# Editing a nanobody against a Micrococcales anti-sigma factor antagonist

Target, the anti-sigma factor antagonist: MNLDVSTREVGDVTVVAIAGEVDVFSAPALRDEMNRVIAEGRTRLVADLTDVPFLDSTGLGVLVGRLKAVRQQQGELRLVIASDRLLRNFSITGLDKVFRIYPTADKALADLS

Starting nanobody (VHH): QVQLQESGGGLVQAGGSLRLSCAASGNISSNDVSGWYRQAPGKEREFVASIDSDDSTVYADSVKGRFTISRDNAKNTVYLQMNSLKPEDTAVYYCAVGVRSRSPPYSFTVYWGQGTQVTVSS

A model of the two together, with the target as the first chain:
Amino acid sequence: MNLDVSTREVGDVTVVAIAGEVDVFSAPALRDEMNRVIAEGRTRLVADLTDVPFLDSTGLGVLVGRLKAVRQQQGELRLVIASDRLLRNFSITGLDKVFRIYPTADKALADLS
Amino acid sequence: QVQLQESGGGLVQAGGSLRLSCAASGNISSNDVSGWYRQAPGKEREFVASIDSDDSTVYADSVKGRFTISRDNAKNTVYLQMNSLKPEDTAVYYCAVGVRSRSPPYSFTVYWGQGTQVTVSS
């Protein structure tokens, strides 16, 4: 399960594009990359999961932890999820009520502007 | 590139023990994550154990208390000590190393060994 994390800036919002599988093995790498972004002072975040075919409970925990981290700095973390499989994972855990989830990055960015 | 060679598999009676080794070579970093996965016939590959660069470990619930992952960084070798083996532990065991890139674009690339068969008879 390879994982790629890249960033792009849209105004004061950082889009964190994630591609690949997030499981117990790769989740620490995702956490570390998001921590790096937050440490650089970028706390208005969109995590784009469009290219994430699999996200287990460890990966969900990373996202929750990063939401808490940015909220402590008066920031926010929104998600882009297009996959029905991932949406079901969030629904089953109740995390669809914790995160603001958008079908596209453009919609997430429009709501933040 | 990272190359991985597993060893230590074989046939063992239920209740017995085996120790798997995974020797790594190539572009290895102290920041790598090492771990073990297994795949039984007709099943998806599943996580067994991992050890991160800070020596923090994670185990699948099915192996907690019976399996221990460890690392010898001087030898670039990861071990899986498997005690109290059960027939349901029968699988091909794969060593995995996740390599974090050091610069943008940041990536996590997983390298796999060829696998070693573990068979636990009742």

The site combined the target's N-terminal segment and first strand, a loop carrying Asp23, Val24 and Phe25, and the following helix. Binder residues from all three CDRs and the framework surrounded target Phe25, while CDR3 paired its backbone with the strand and reached across to the helix.

Numbering is sequential along each chain, not Kabat or IMGT. All structures and binding outcomes here came from computation, and none from experiment. Each round was compared with the baseline, the best design up to that point.

## Round 1: G35N

G35N in CDR1 made the modelled interaction much weaker. Binder Gly35 had grazed target Phe25, and with asparagine no reliable pose emerged. The added side chain probably took space that the ring needed.

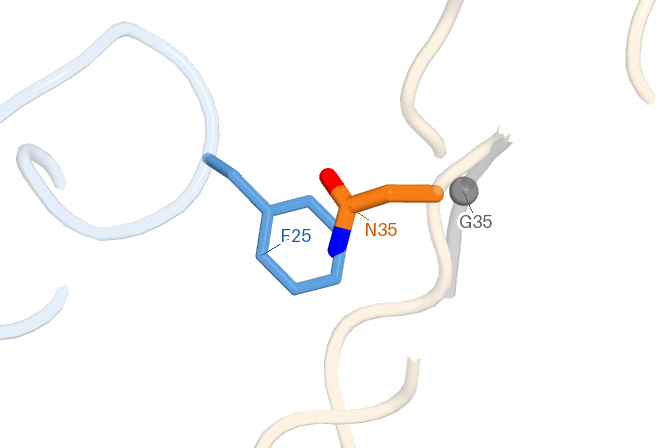
G35N overlaid on the earlier pose, with the old residue in gray, the new one in orange and target Phe25 in blue. Only one of the repeated predictions is pictured each time, with dashes for its possible hydrogen bonds; some don't hold up in repeat predictions, and the text doesn't count them.

## Round 2: T109N

T109N in CDR3 left predicted affinity about the same and was not kept. Both side chains only brushed target Asn2. A hydrogen bond from binder Tyr37 to target Asp23 disappeared without evident cost.

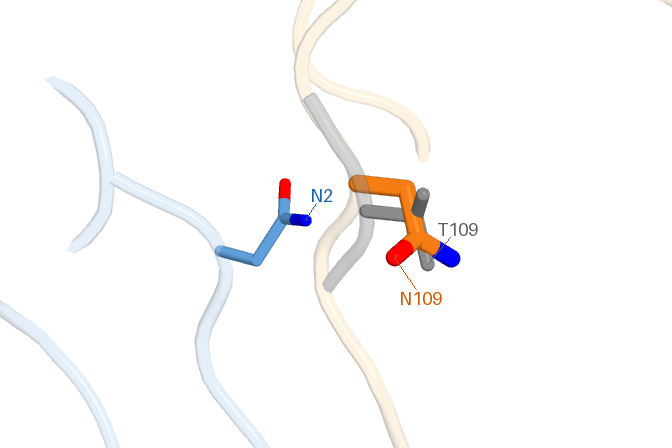
T109N beside target Asn2.

## Round 3: S50D

With S50D in CDR2, predicted affinity decreased sharply. Binder Ser50 had rested against target Phe25, whereas the variant could not be placed with confidence. Burying a carboxylate against a hydrophobic ring was likely too costly.

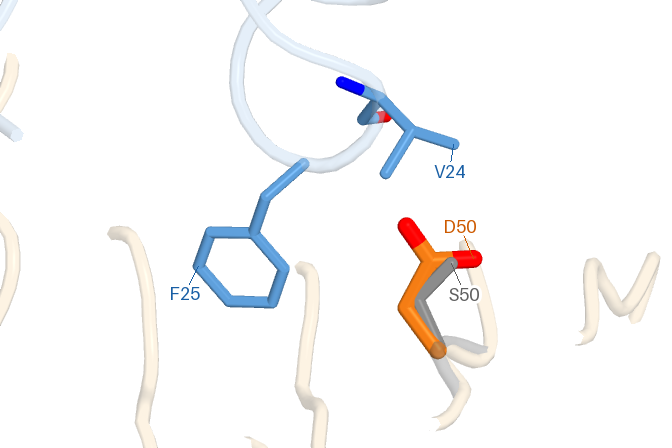
S50D overlaid on the earlier pose, near target Val24 and Phe25.

## Round 4: F108Y

The CDR3 edit F108Y underperformed badly in silico. Binder Phe108 had paired its backbone with target Leu3 and nestled among Leu3, Phe25, Ser26 and Ala29. Tyrosine gave no dependable pose, suggesting that this niche could not accommodate an extra hydroxyl.

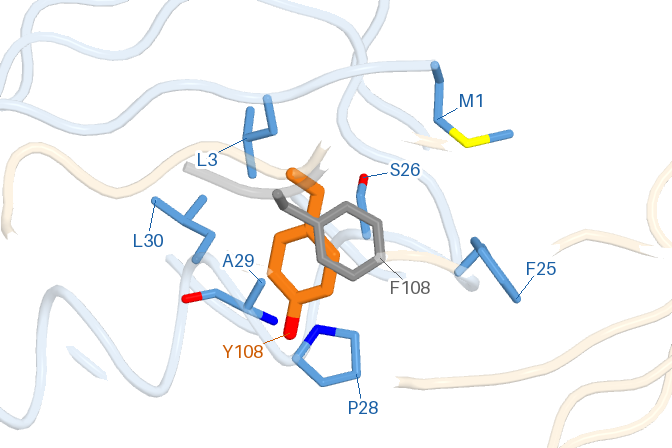
F108Y overlaid on the earlier pose, among target residues including Leu3, Phe25, Ser26 and Ala29.

## Round 5: S53G and G98I

Together, S53G in CDR2 and G98I in CDR3 greatly weakened the modelled interaction. Binder Ser53 had made no steady contact, and Gly98 had lightly touched target Phe25. No convincing pose remained. Crowding by isoleucine was a plausible cause, but neither edit was tested alone.

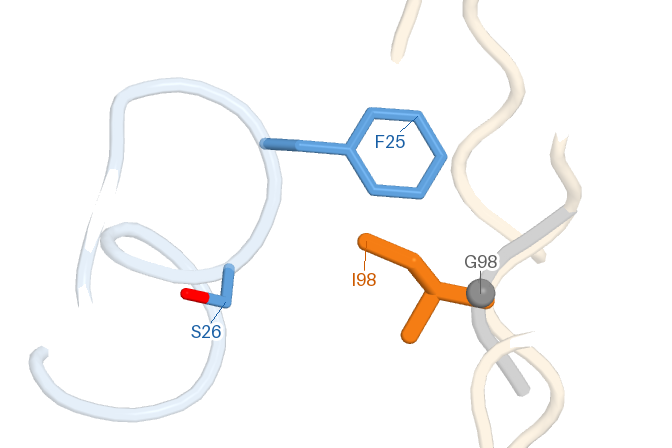
G98I overlaid on the earlier pose, near target Phe25 and Ser26.

## Round 6: D52Y

D52Y in CDR2 increased predicted affinity and became part of the baseline. Binder Asp52 had only skimmed target Pro28 and Arg31. Tyrosine lay against Pro28 and hydrogen-bonded to the backbone of target Val24, while binder Arg100 gained packing with target Ala29. Aromatic rings pair well with proline, so the longer side chain probably filled an underused edge of the site.

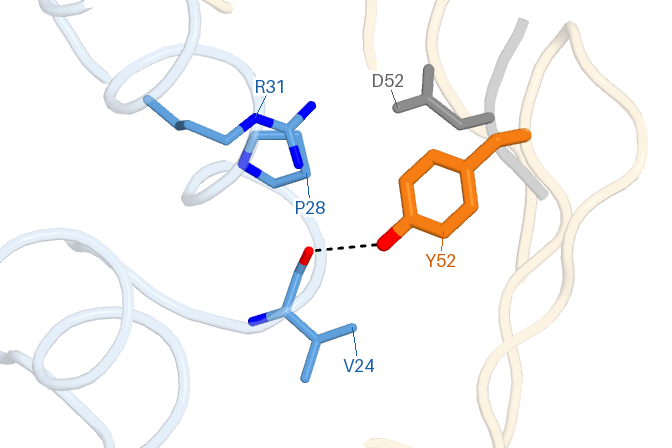
D52Y with target Val24, Pro28 and Arg31.

## Round 7: T109G

T109G underperformed the new baseline in silico and was dropped. Contact with target Asn2 was marginal before and after, so contacts did not explain the result. Since asparagine had been tolerated, glycine may have made this stretch of CDR3 too flexible.

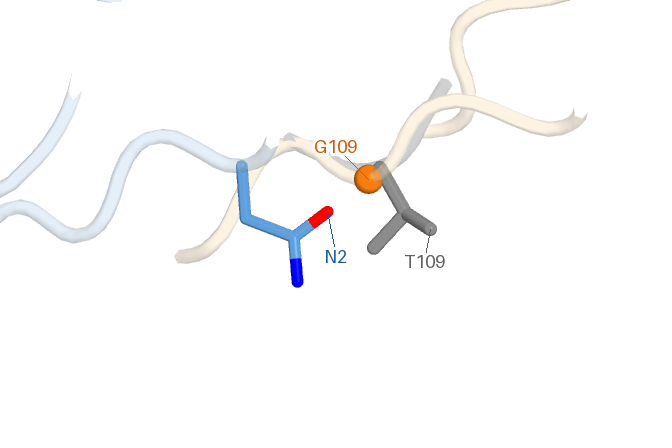
T109G beside target Asn2.

## Round 8: R100I

Predicted affinity decreased steeply with R100I in CDR3. Binder Arg100 had lain against target Ala29 and Asp32, forming a salt bridge with the latter. The variant had no trustworthy pose, plausibly because isoleucine lacked both the charge and the reach.

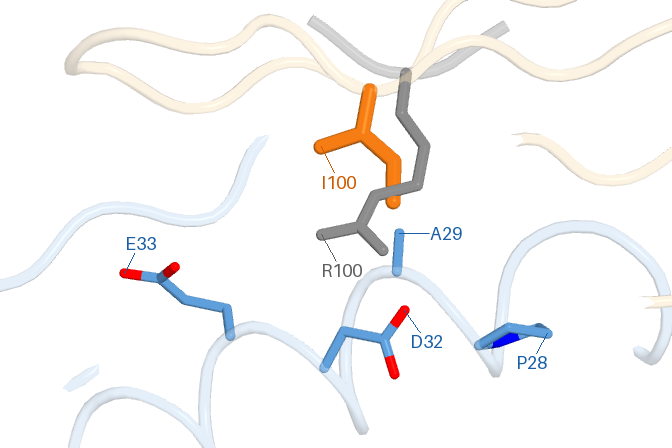
R100I with target Pro28, Ala29, Asp32 and Glu33.

## Round 9: V97I and Y106F

The CDR3 pair V97I and Y106F made the modelled interaction stronger, and both were carried forward. Binder residue 97 still only grazed target Phe25. Phe106 retained the backbone hydrogen bond to target Val5 and the packing against Glu33, but lost the packing against Arg36. No new contact explained the gain, and neither edit could be credited separately.

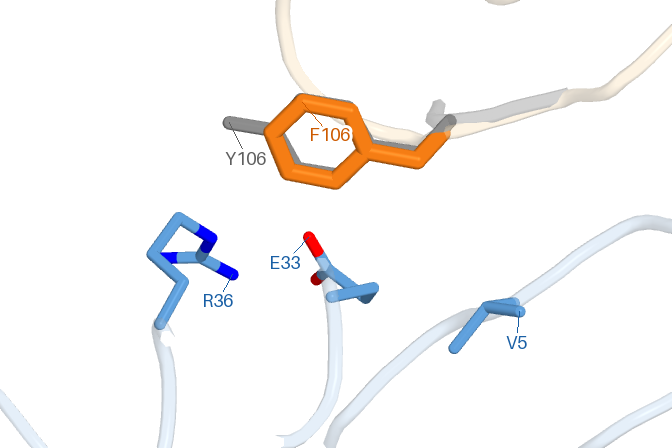
Y106F with target Val5, Glu33 and Arg36.

## Round 10: R100V

R100V fell far short of the baseline in silico. Like isoleucine, valine gave no reliable pose in place of arginine's contacts with target Ala29 and Asp32. This reinforced the inference that the acidic patch suited a long, positive side chain.

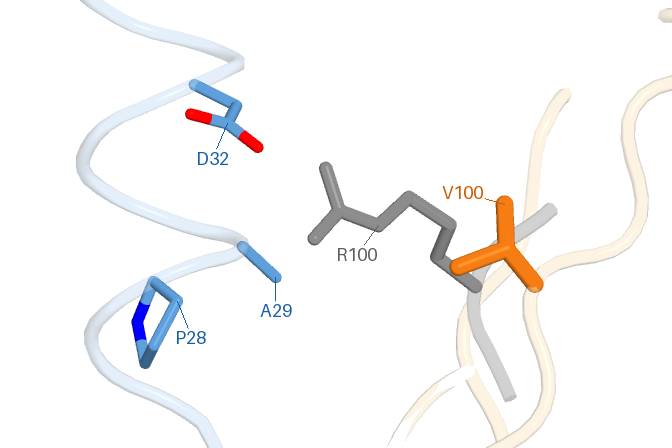
R100V overlaid on the earlier pose, near target Pro28, Ala29 and Asp32.

## Round 11: G98S and F108M

Combining G98S and F108M caused a large decrease in predicted affinity. Binder Gly98 had bordered target Phe25, and Phe108 had pressed against Phe25, Ser26 and Ala29. The variant's placement was uncertain. Serine may have crowded the target ring, methionine may have filled the niche poorly, or both.

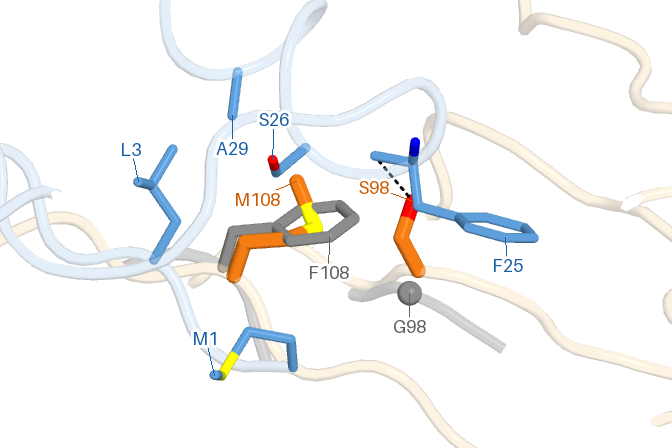
F108M and G98S with target Met1, Leu3, Phe25, Ser26 and Ala29.

## Round 12: P105L

P105L in CDR3 outperformed the baseline in silico and was kept. Binder Pro105 had scarcely reached target Val5, whereas leucine settled against Ser6. Binder Arg102 also gained a salt bridge with target Glu33 and packing against Arg36, despite the two arginines' like charges. Removing proline may have let the loop adjust to both strand and helix.

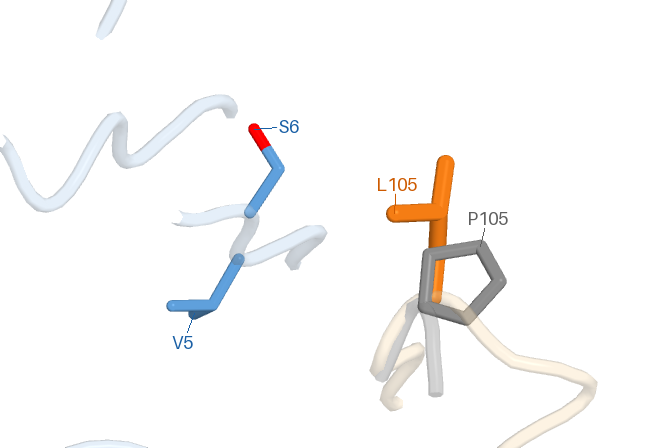
P105L with target Val5 and Ser6.

## Round 13: S50R and S107W

The modelled interaction became far weaker with S50R in CDR2 and S107W in CDR3. Binder Ser50 had contacted target Phe25, and Ser107 had hydrogen-bonded to target Asp4. No credible pose survived. Charge beside Phe25 may have hurt, as suspected for S50D, although tryptophan's bulk could also have contributed.

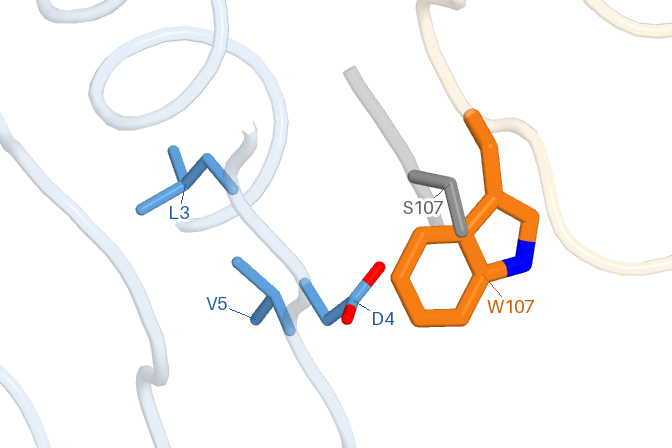
S107W overlaid on the earlier pose, near target Leu3, Asp4 and Val5.

## Round 14: S107V

S107V roughly matched the baseline in silico, so serine stayed. Valine gave up the hydrogen bond to target Asp4 and only brushed Leu3 and Asp4. That bond apparently added little overall.

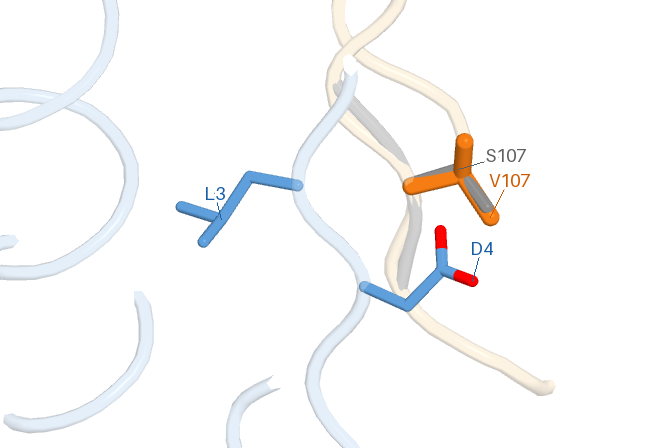
S107V with target Leu3 and Asp4.

## Round 15: G35R

G35R decreased predicted affinity drastically. Where glycine had just touched target Phe25, arginine left the complex without a dependable pose. Neutral asparagine had done the same, pointing to lack of room as the likely shared problem.

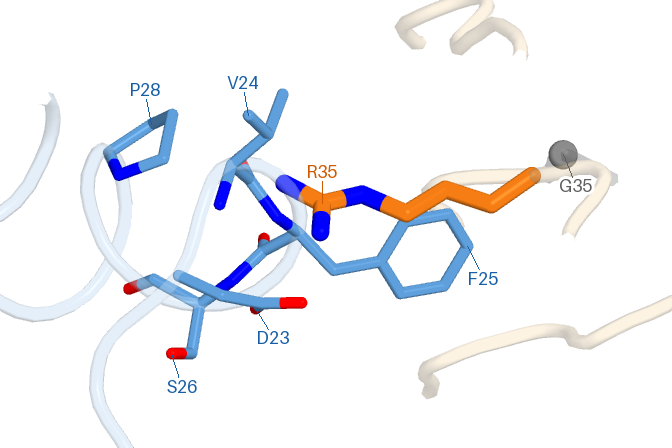
G35R overlaid on the earlier pose, near target Asp23, Val24, Phe25, Ser26 and Pro28.

## Round 16: F108R

With F108R, the modelled interaction got much weaker. The binder adopted a different pose, in which Arg108 formed salt bridges with target Glu21 and Asp23 and still contacted Phe25. It lost the backbone bond to target Leu3 and the packing against Ser26 and Ala29. The new charge pairs apparently could not replace that fit.

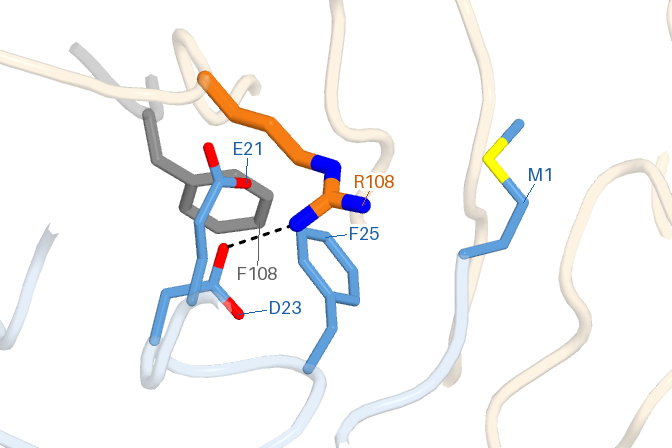
F108R with the old binder overlaid on the new pose, near target Met1, Glu21, Asp23 and Phe25.

## The final design

The best design came from round 12 and carried D52Y, V97I, P105L and Y106F. It far outperformed the starting nanobody in silico, and its interface was predicted with confidence.

Final sequence: QVQLQESGGGLVQAGGSLRLSCAASGNISSNDVSGWYRQAPGKEREFVASIYSDDSTVYADSVKGRFTISRDNAKNTVYLQMNSLKPEDTAVYYCAIGVRSRSPLFSFTVYWGQGTQVTVSS

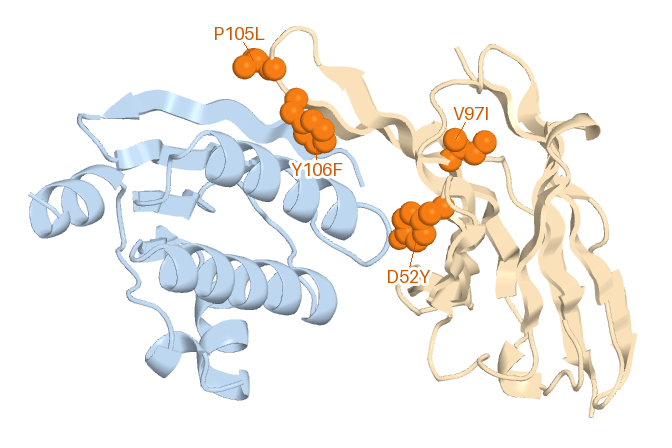
The final complex, with the target in pale blue, the binder in pale orange and the changed side chains as orange spheres.

## What this target wants from a binder

The predictions favored an uncharged pocket for target Phe25, lined by binder Val33, Tyr37, Ser50, Ala96, Phe108 and Val110, with glycine at 35 and possibly at 98 leaving room. Nearby, binder Phe47 and Val58 covered target Val24, and Trp112 met target Met1, though these were never edited.

Along the target's N-terminal segment, they favored backbone hydrogen bonds from binder residues 106, 108 and 110, with phenylalanine at 108 and leucine at 105. Ile97 and Phe106 were supported only as a pair. On the helix, they favored tyrosine at 52 against target Pro28 and arginine at 100 opposite target Asp32, with binder Arg102 reaching target Glu33.

The models argued against bulk or charge around target Phe25, replacing binder Phe108, branched hydrophobic residues at 100, and glycine at 109. Valine at 107 and asparagine at 109 were tolerated, but neither increased predicted affinity.